The target is an AraC family transcriptional regulator from Paucidesulfovibrio.

Target sequence: MEIEIKEISPIRVAYMRHVGPYTEVDSVWNQLCAWAGSNGIIGPETRFYGVCHDDPQITPPDKIRYDACMNVPPSVMPNGAVGIQEVFGGKWGMYRHLGPFENLEDSYIRIMGEWLPSSGCELRDGPSVEIYLTDPKHTPAEQLVTEVYFPLV

Starting minibinder sequence: GIIIEVVVVLNAANGGPYILDSPHTISEDGKTLTIDLPPSDEDELVFVNLFLDDGTQVFAQFIVEADPEKDVEVIIELEDGEPPKVILRR

The predicted pose of the binder on its target:
């Protein structure tokens, strides 16, 4: 299992929170993108981040928290359902997940159960961050690429 | 104004939005954007932000209906004083 360890500067993001199963996040992404587009915020430097607060093996599906996030200029302020927070900052491990989204849980289990105990690293409190590198509607599920970031001490 | 830069975002179910890095063409007069999308068995919500040389931005949002067998050509035409025209051809 290849883990890259990185120091990552914090990124200011606008976000909308989804509470419910991770399989039901398309609505919150649609809302975030519609808001950003209509406000002239989407640009060539725009990037999107999924912030996963809860372990689906432990947290009931109706209580799972996911933030749909995008980086924004300093002038963008909280408004209605749109909040502002920081993503990243400090030391992070990155794992490149190849394959279907439903296999992400297996990758998290291997990171925490196999890699972390032998790594000499310690997991920091905080959510994981996901970056989706492939177009899931035009990429076979076995070829999807998701970068999984987890915070380290 | 004429189109000088484009950001296209495809909203992907359960995997977050995707910024399209595939080829697009801008017409010689700078008024028409053409994007080719491959077949998809799911509807796609598409967001397009066009940057014009006069510093203005033009935003369009539309659905491309699923067709697992056919490519779709998305054509976006700037119109002075009007919302952009979106044409889908299969």
């Amino acid at each position: 299992m290849e883990i890259e360890i990185k120091e990552i500067s914090p990124i200011r993001v606008a976000y909308m929170r989804h509470v419910g199963p991770y399989t039901e996040v398309d609505s919150v992404w649609n809302q975030l993108c519609a808001w950003a587009g209509s406000n002239g915020i989407i640009g060539p430097e725009t990037r999107f981040y999924g912030v996963c607060h809860d372990d689906p093996q432990i947290t009931p599906p109706d209580k799972i928290r996911y933030d749909a996030c995008m980086n924004v200029p300093p002038s963008v302020m909280p408004n209605g359902a749109v909040g502002i927070q920081e993503v990243f900052g400090g030391k992070w491990g990155m794992y490149r997940h190849l394959g279907p989204f439903e296999n992400l849980e297996d990758s998290y289990i291997r990171i925490m159960g196999e890699w972390l105990p032998s790594s000499g690293c310690e997991l920091r409190d905080g959510p994981s961050v996901e970056i989706y590198l492939t177009d899931p509607k035009h990429t076979p599920a076995e070829q999807l690429v998701t970068e999984v970031y987890f915070p380290l001490v | 104004g004429i189109i000088i830069e484009v950001v296209v975002v495809l909203n992907a179910a359960n995997g977050g939005p995707y910024i399209l890095d595939s080829p697009h063409t801008i017409s010689e007069d700078g008024k028409t954007l053409t994007i080719d999308l491959p077949p998809s068995d799911e509807d796609e919500l598409v967001f397009v932000n066009l940057f014009l040389d006069d510093g203005t931005q033009v935003f369009a949002q539309f659905i491309v209906e699923a067709d697992p067998e056919k490519d779709v050509e998305v054509i976006i035409e700037l119109e002075d004083g009007e919302p952009p025209k979106v044409i889908l051809r299969r």

All structures and binding outcomes described here are computed, not measured.

With methionine in place of binder Phe47 and glutamine in place of Asn49, predicted affinity is far lower than that of the starting design, which is retained. In the original third strand, Phe47 rests on the target's helical Cys33 and Ala34, and Asn49 hydrogen-bonds to the backbone of target Ile42. The variant cannot be placed reliably, and neither mutation can be singled out.

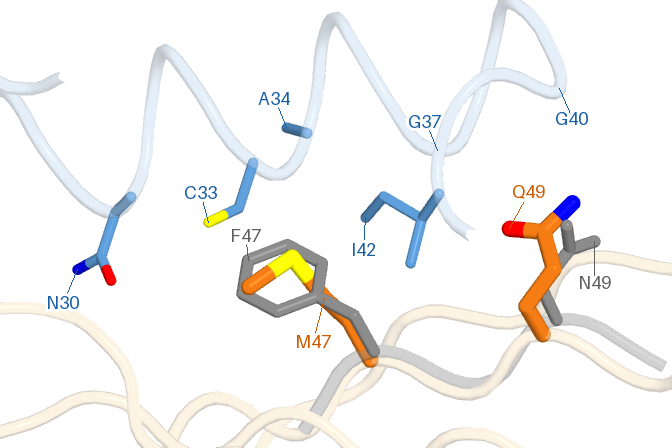
Methionine at 47 and glutamine at 49 near target Cys33, Ala34 and Ile42, with old side chains gray, new ones orange and target residues blue. Here and below, any dashes link polar atoms that lie close in one sampled model; the text counts only contacts that most of the models share.

In the variant with glycine in place of loop residue Asn14 and asparagine in place of third-strand Leu45, the binder's predicted hold is stronger. Position 14 trades contact with target Thr23 for a backbone hydrogen bond to target Asp26, perhaps through glycine's flexibility, while position 45 stays against target Asn30. Binder Asn49 and Gln57 now bond to the target backbone at Gly37 and Gly40. Both mutations are carried forward.

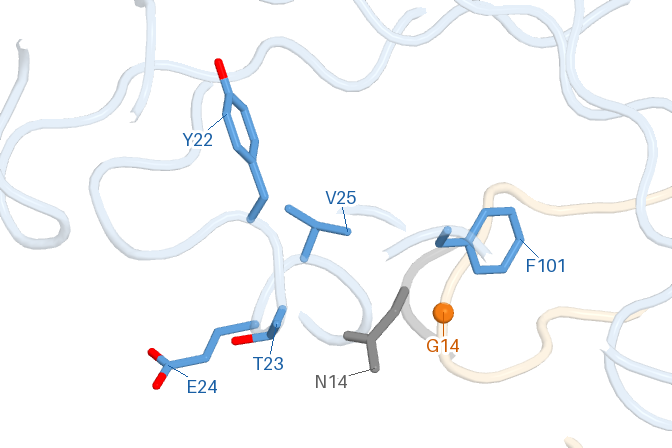
Glycine at 14 near target Tyr22, Thr23 and Val25.

When asparagine in place of Glu44 and leucine in place of Phe59 enter the best design so far, modelled binding is greatly weakened. Glu44, in the third strand, lies against target Lys137 but near the like-charged Asp135; Phe59, in the fourth, covers target Gly37 and Ser38. Losing that broad ring may outweigh any relief of repulsion, although no dependable complex emerges.

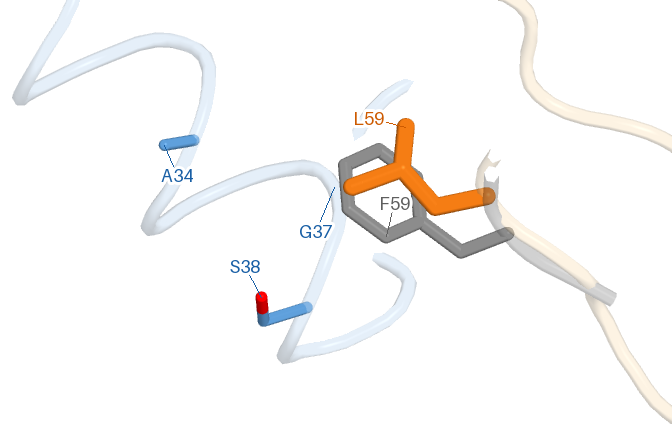
Leucine at 59 near target Ala34, Gly37 and Ser38.

If we introduce aspartate in place of first-strand Asn11 and glutamate in place of loop residue Ala13, we expect looser binding. Asn11 hydrogen-bonds to target Asn30 and the Asp26 backbone. Aspartate loses both bonds and sets a negative charge beside Asp26, which Glu13 also grazes, so repulsion is a plausible cause.

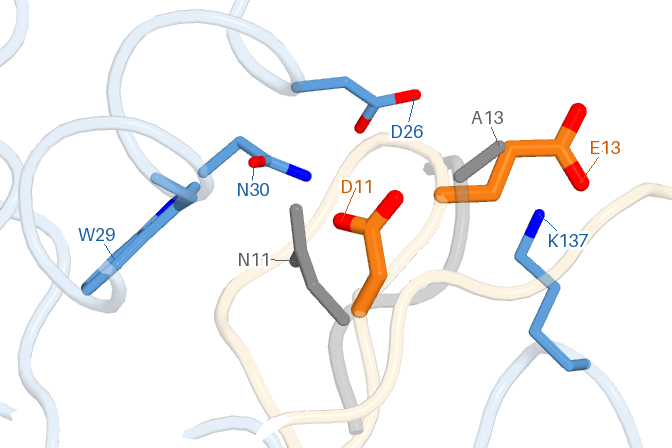
Aspartate at 11 and glutamate at 13 near target Asp26, Asn30 and Lys137.

For the variant with lysine in place of Glu5, alanine in place of Ile19, asparagine in place of Ser40 and glutamate in place of Asp43, computed affinity declines sharply. First-strand position 5 still meets target Pro44, and loop position 40 remains peripheral. The losses at the other loop positions look more important: Ala19 no longer reaches target Thr46 and Phe48, and position 43 loses its backbone hydrogen bond to target Lys137.

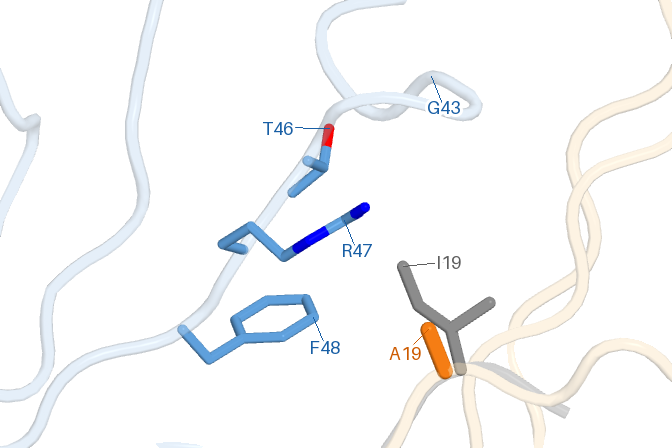
Alanine at 19 near target Thr46 and Phe48.

With aspartate in place of Glu44, tryptophan in place of Phe47, serine in place of Asn49 and lysine in place of Gln61, predicted affinity is much lower. These strand positions originally face target Lys137 and the helix from Asn30 to Gly37. A bulkier ring and shorter polar groups may fit poorly, but the binding mode is too uncertain to tell.

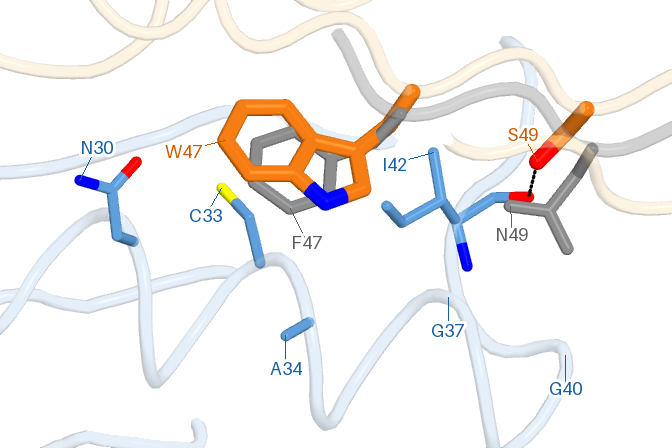
Tryptophan at 47 and serine at 49 near target Cys33, Ala34 and Gly37.

With isoleucine in place of Ala13, the modelled hold is weaker. Alanine only brushes target Asp26, Pro136 and Lys137, whereas isoleucine presses on Asp26. Together with the glutamate variant, this suggests that the loop prefers a small residue here.

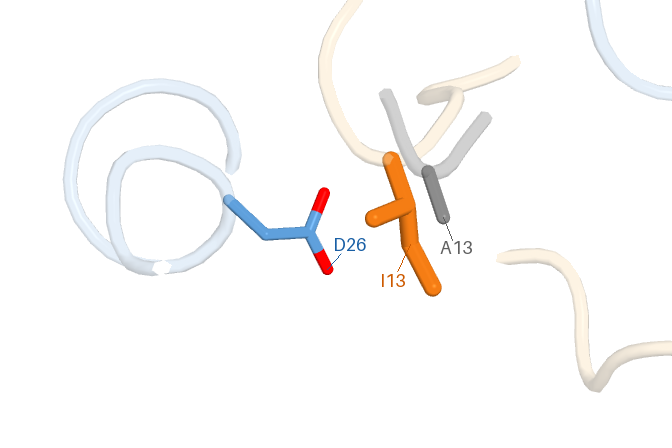
Isoleucine at 13 beside target Asp26.

When valine in place of Asp43, glycine in place of Asn45, tyrosine in place of Phe47 and histidine in place of Gln61 are introduced, predicted binding is severely weakened. The original residues bond to target Lys137 through the backbone (43) or touch the helix at Asn30, Cys33 and Ala34 (45, 47 and, marginally, 61). Glycine may loosen the strand and tyrosine may bury a hydroxyl, but there is no reliable complex to check.

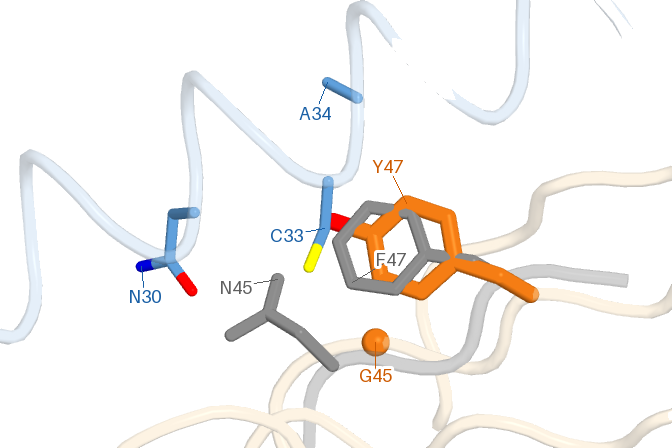
Tyrosine at 47 and glycine at 45 near target Asn30, Cys33 and Ala34.

If we introduce proline in place of Gly16, we expect tighter binding. Glycine scarcely reaches target Trp29 and Tyr132, while proline nestles against both and Phe101. Its nonpolar ring probably suits this aromatic cluster and stiffens the binder loop. Binder Asp41 also gains a salt bridge to target Lys137, and proline joins the best design so far.

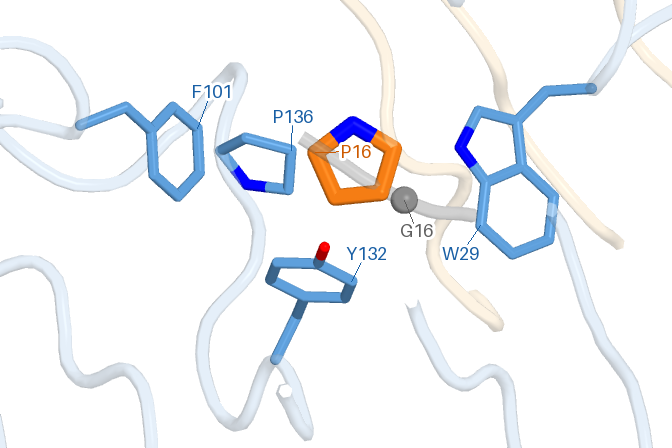
Proline at 16 near target Trp29, Phe101 and Tyr132.

For alanine in place of loop residue Ser22, computed affinity declines. Neither residue touches the target consistently, but the bond from binder Gly14 to target Asp26 disappears. The serine may help shape the loop, an indirect effect that the contacts cannot establish.

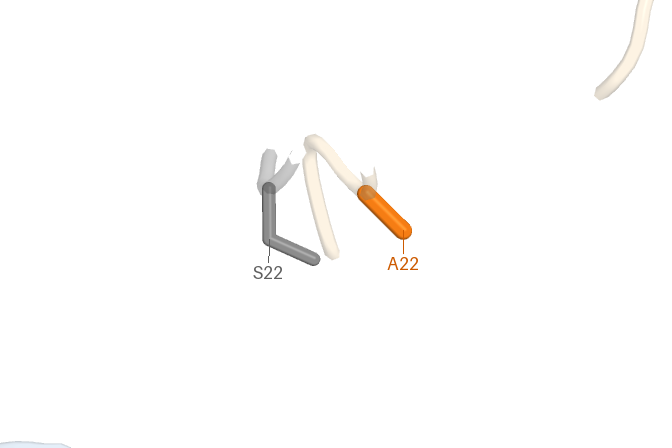
Alanine at 22, with no target residue close enough to be drawn.

With methionine in place of Ile19, phenylalanine in place of Glu42, tryptophan in place of Phe47 and glycine in place of Phe59, predicted affinity is far lower. Met19 keeps target Phe48 but loses Thr46, and Phe42, in a loop, touches target Lys137 without glutamate's salt bridge. Trp47 shifts along the target helix from Asn30 toward Gly37, while Gly59 leaves Gly37 and Ser38 without their former cover. Poorer packing is a likely contributor.

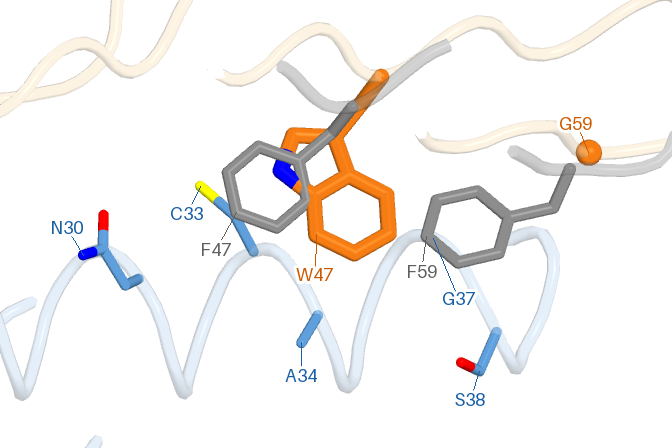
Tryptophan at 47 and glycine at 59 near target Cys33, Ala34, Gly37 and Ser38.

With valine in place of Asn11, the modelled hold is essentially unchanged, and the mutation is not adopted. Valine replaces the hydrogen bonds with packing against target Asp26, Trp29 and Asn30. Either kind of neutral side chain apparently serves this position.

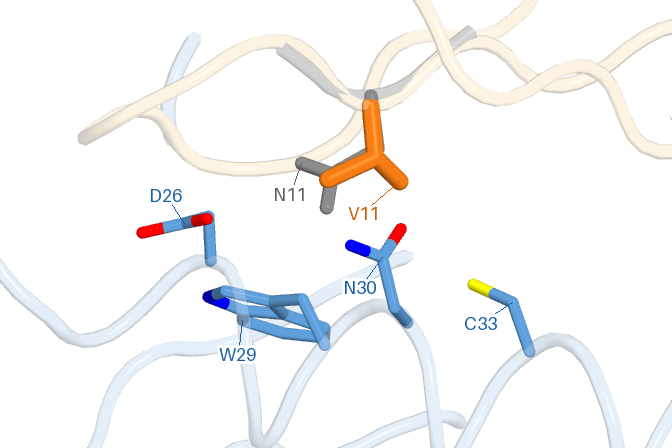
Valine at 11 near target Asp26, Trp29 and Asn30.

When phenylalanine is introduced in place of Pro16, predicted binding is weakened. It keeps the target's aromatic cluster and adds Val25, but binder Tyr18 loses target Pro136, and binder Asn49 loses its bond to target Gly37. Proline's compact, rigid shape seems to matter more than extra surface.

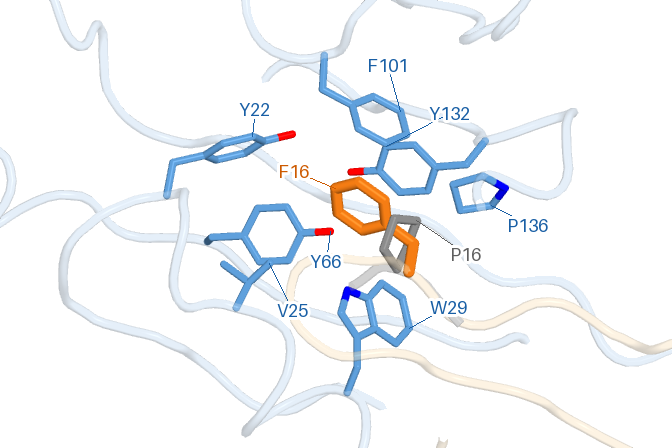
Phenylalanine at 16 near target Val25, Trp29, Phe101 and Tyr132.

If we introduce glycine in place of Glu42 and phenylalanine in place of Gln61, we expect much looser binding. Gly42 gives up the salt bridge and most contact with target Lys137, and Phe61 loses glutamine's slight touch on target Ala34. The bond from binder Gly14 to target Asp26 also goes. These changes do not reveal which mutation is responsible.

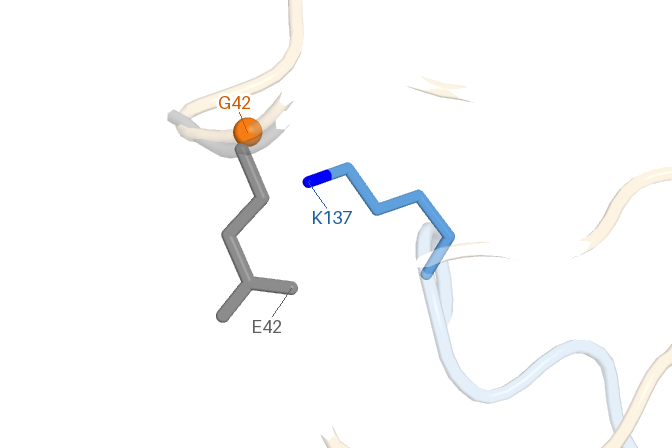
Glycine at 42 near target Lys137.

For phenylalanine in place of both Pro17 and Leu20, computed affinity declines steeply. In the binder loop, Pro17 fits against target Trp29, Cys33 and Phe48, and Leu20 skims target Asp135. Larger rings could crowd the site or reshape the loop, though no trustworthy arrangement is found.

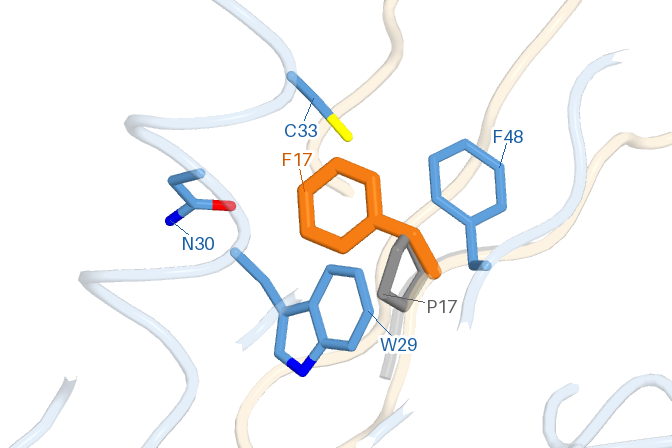
Phenylalanine at 17 near target Trp29, Cys33 and Phe48.

With methionine in place of first-strand Leu10, predicted affinity is about the same, and the best design so far stands. Leucine only grazes target His138 and methionine makes no lasting contact, consistent with a peripheral position.

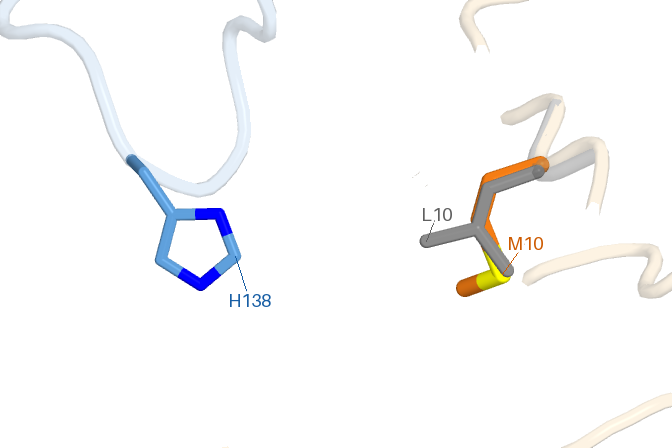
Methionine at 10 near target His138.

In the variant with methionine in place of Leu10, valine in place of Asn11, asparagine in place of Asp21 and arginine in place of Glu42, the predicted hold is stronger, and all four are kept. Met10 brushes target Lys137, and Val11 again lies on target Asp26, Trp29 and Asn30. Loop position 21, previously without stable contact, now packs against target Asp135 and forms a backbone hydrogen bond with it, plausibly because a repelling charge is gone. Binder Ser22 gains a hydrogen bond to target His138. Arg42 leaves the interface, so the earlier salt bridge appears dispensable. The first two mutations are neutral alone, which points to the other two or to the combination.

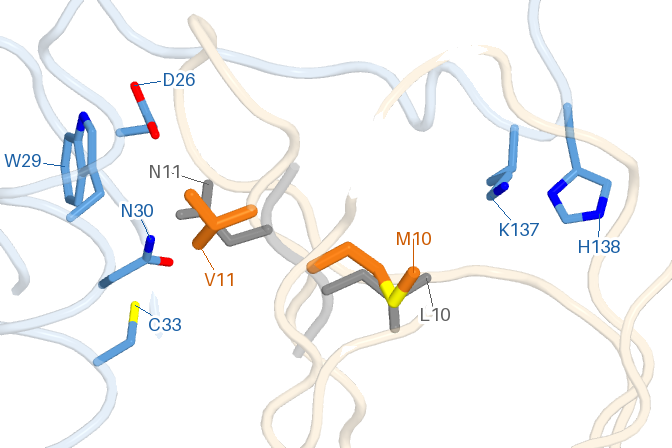
Valine at 11 and methionine at 10 near target Asp26, Trp29, Asn30 and Lys137.

This variant is the best overall, with a confidently modelled interface and predicted binding far stronger than at the start.

Final sequence: GIIIEVVVVMVAAGGPPYILNSPHTISEDGKTLTIDLPPSDRDENVFVNLFLDDGTQVFAQFIVEADPEKDVEVIIELEDGEPPKVILRR

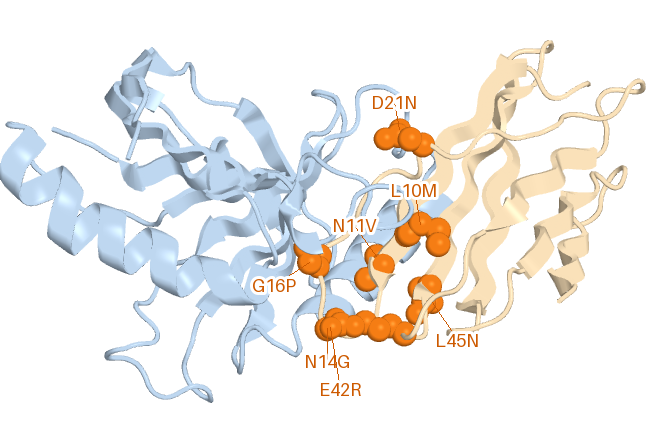
The final complex, target pale blue and binder pale orange, with side chains that differ from the start as orange spheres.

The predictions favor compact, nonpolar residues against the target's aromatic surface: binder Pro16 on Trp29, Phe101 and Tyr132, and Pro17, Ile19 and Val9 on Phe48. They favor keeping binder Phe47 and Phe59 over the target helix from Asn30 to Ser38, and Asn49 for a hydrogen bond to the target backbone, although these positions change only alongside others. Near target Asp26, the preferred binder residues are small and uncharged: valine or asparagine at 11, alanine at 13 and glycine at 14. The target loop from Asp135 to His138 is met by packing from binder Tyr18 and Leu20, hydrogen bonds from Asn21 and Ser22, and a salt bridge from Glu44 to Lys137. The models argue against added negative charge beside the target's aspartates, bulky rings at binder positions 16 and 17, and trimming the side chains at 19, 22 and 59.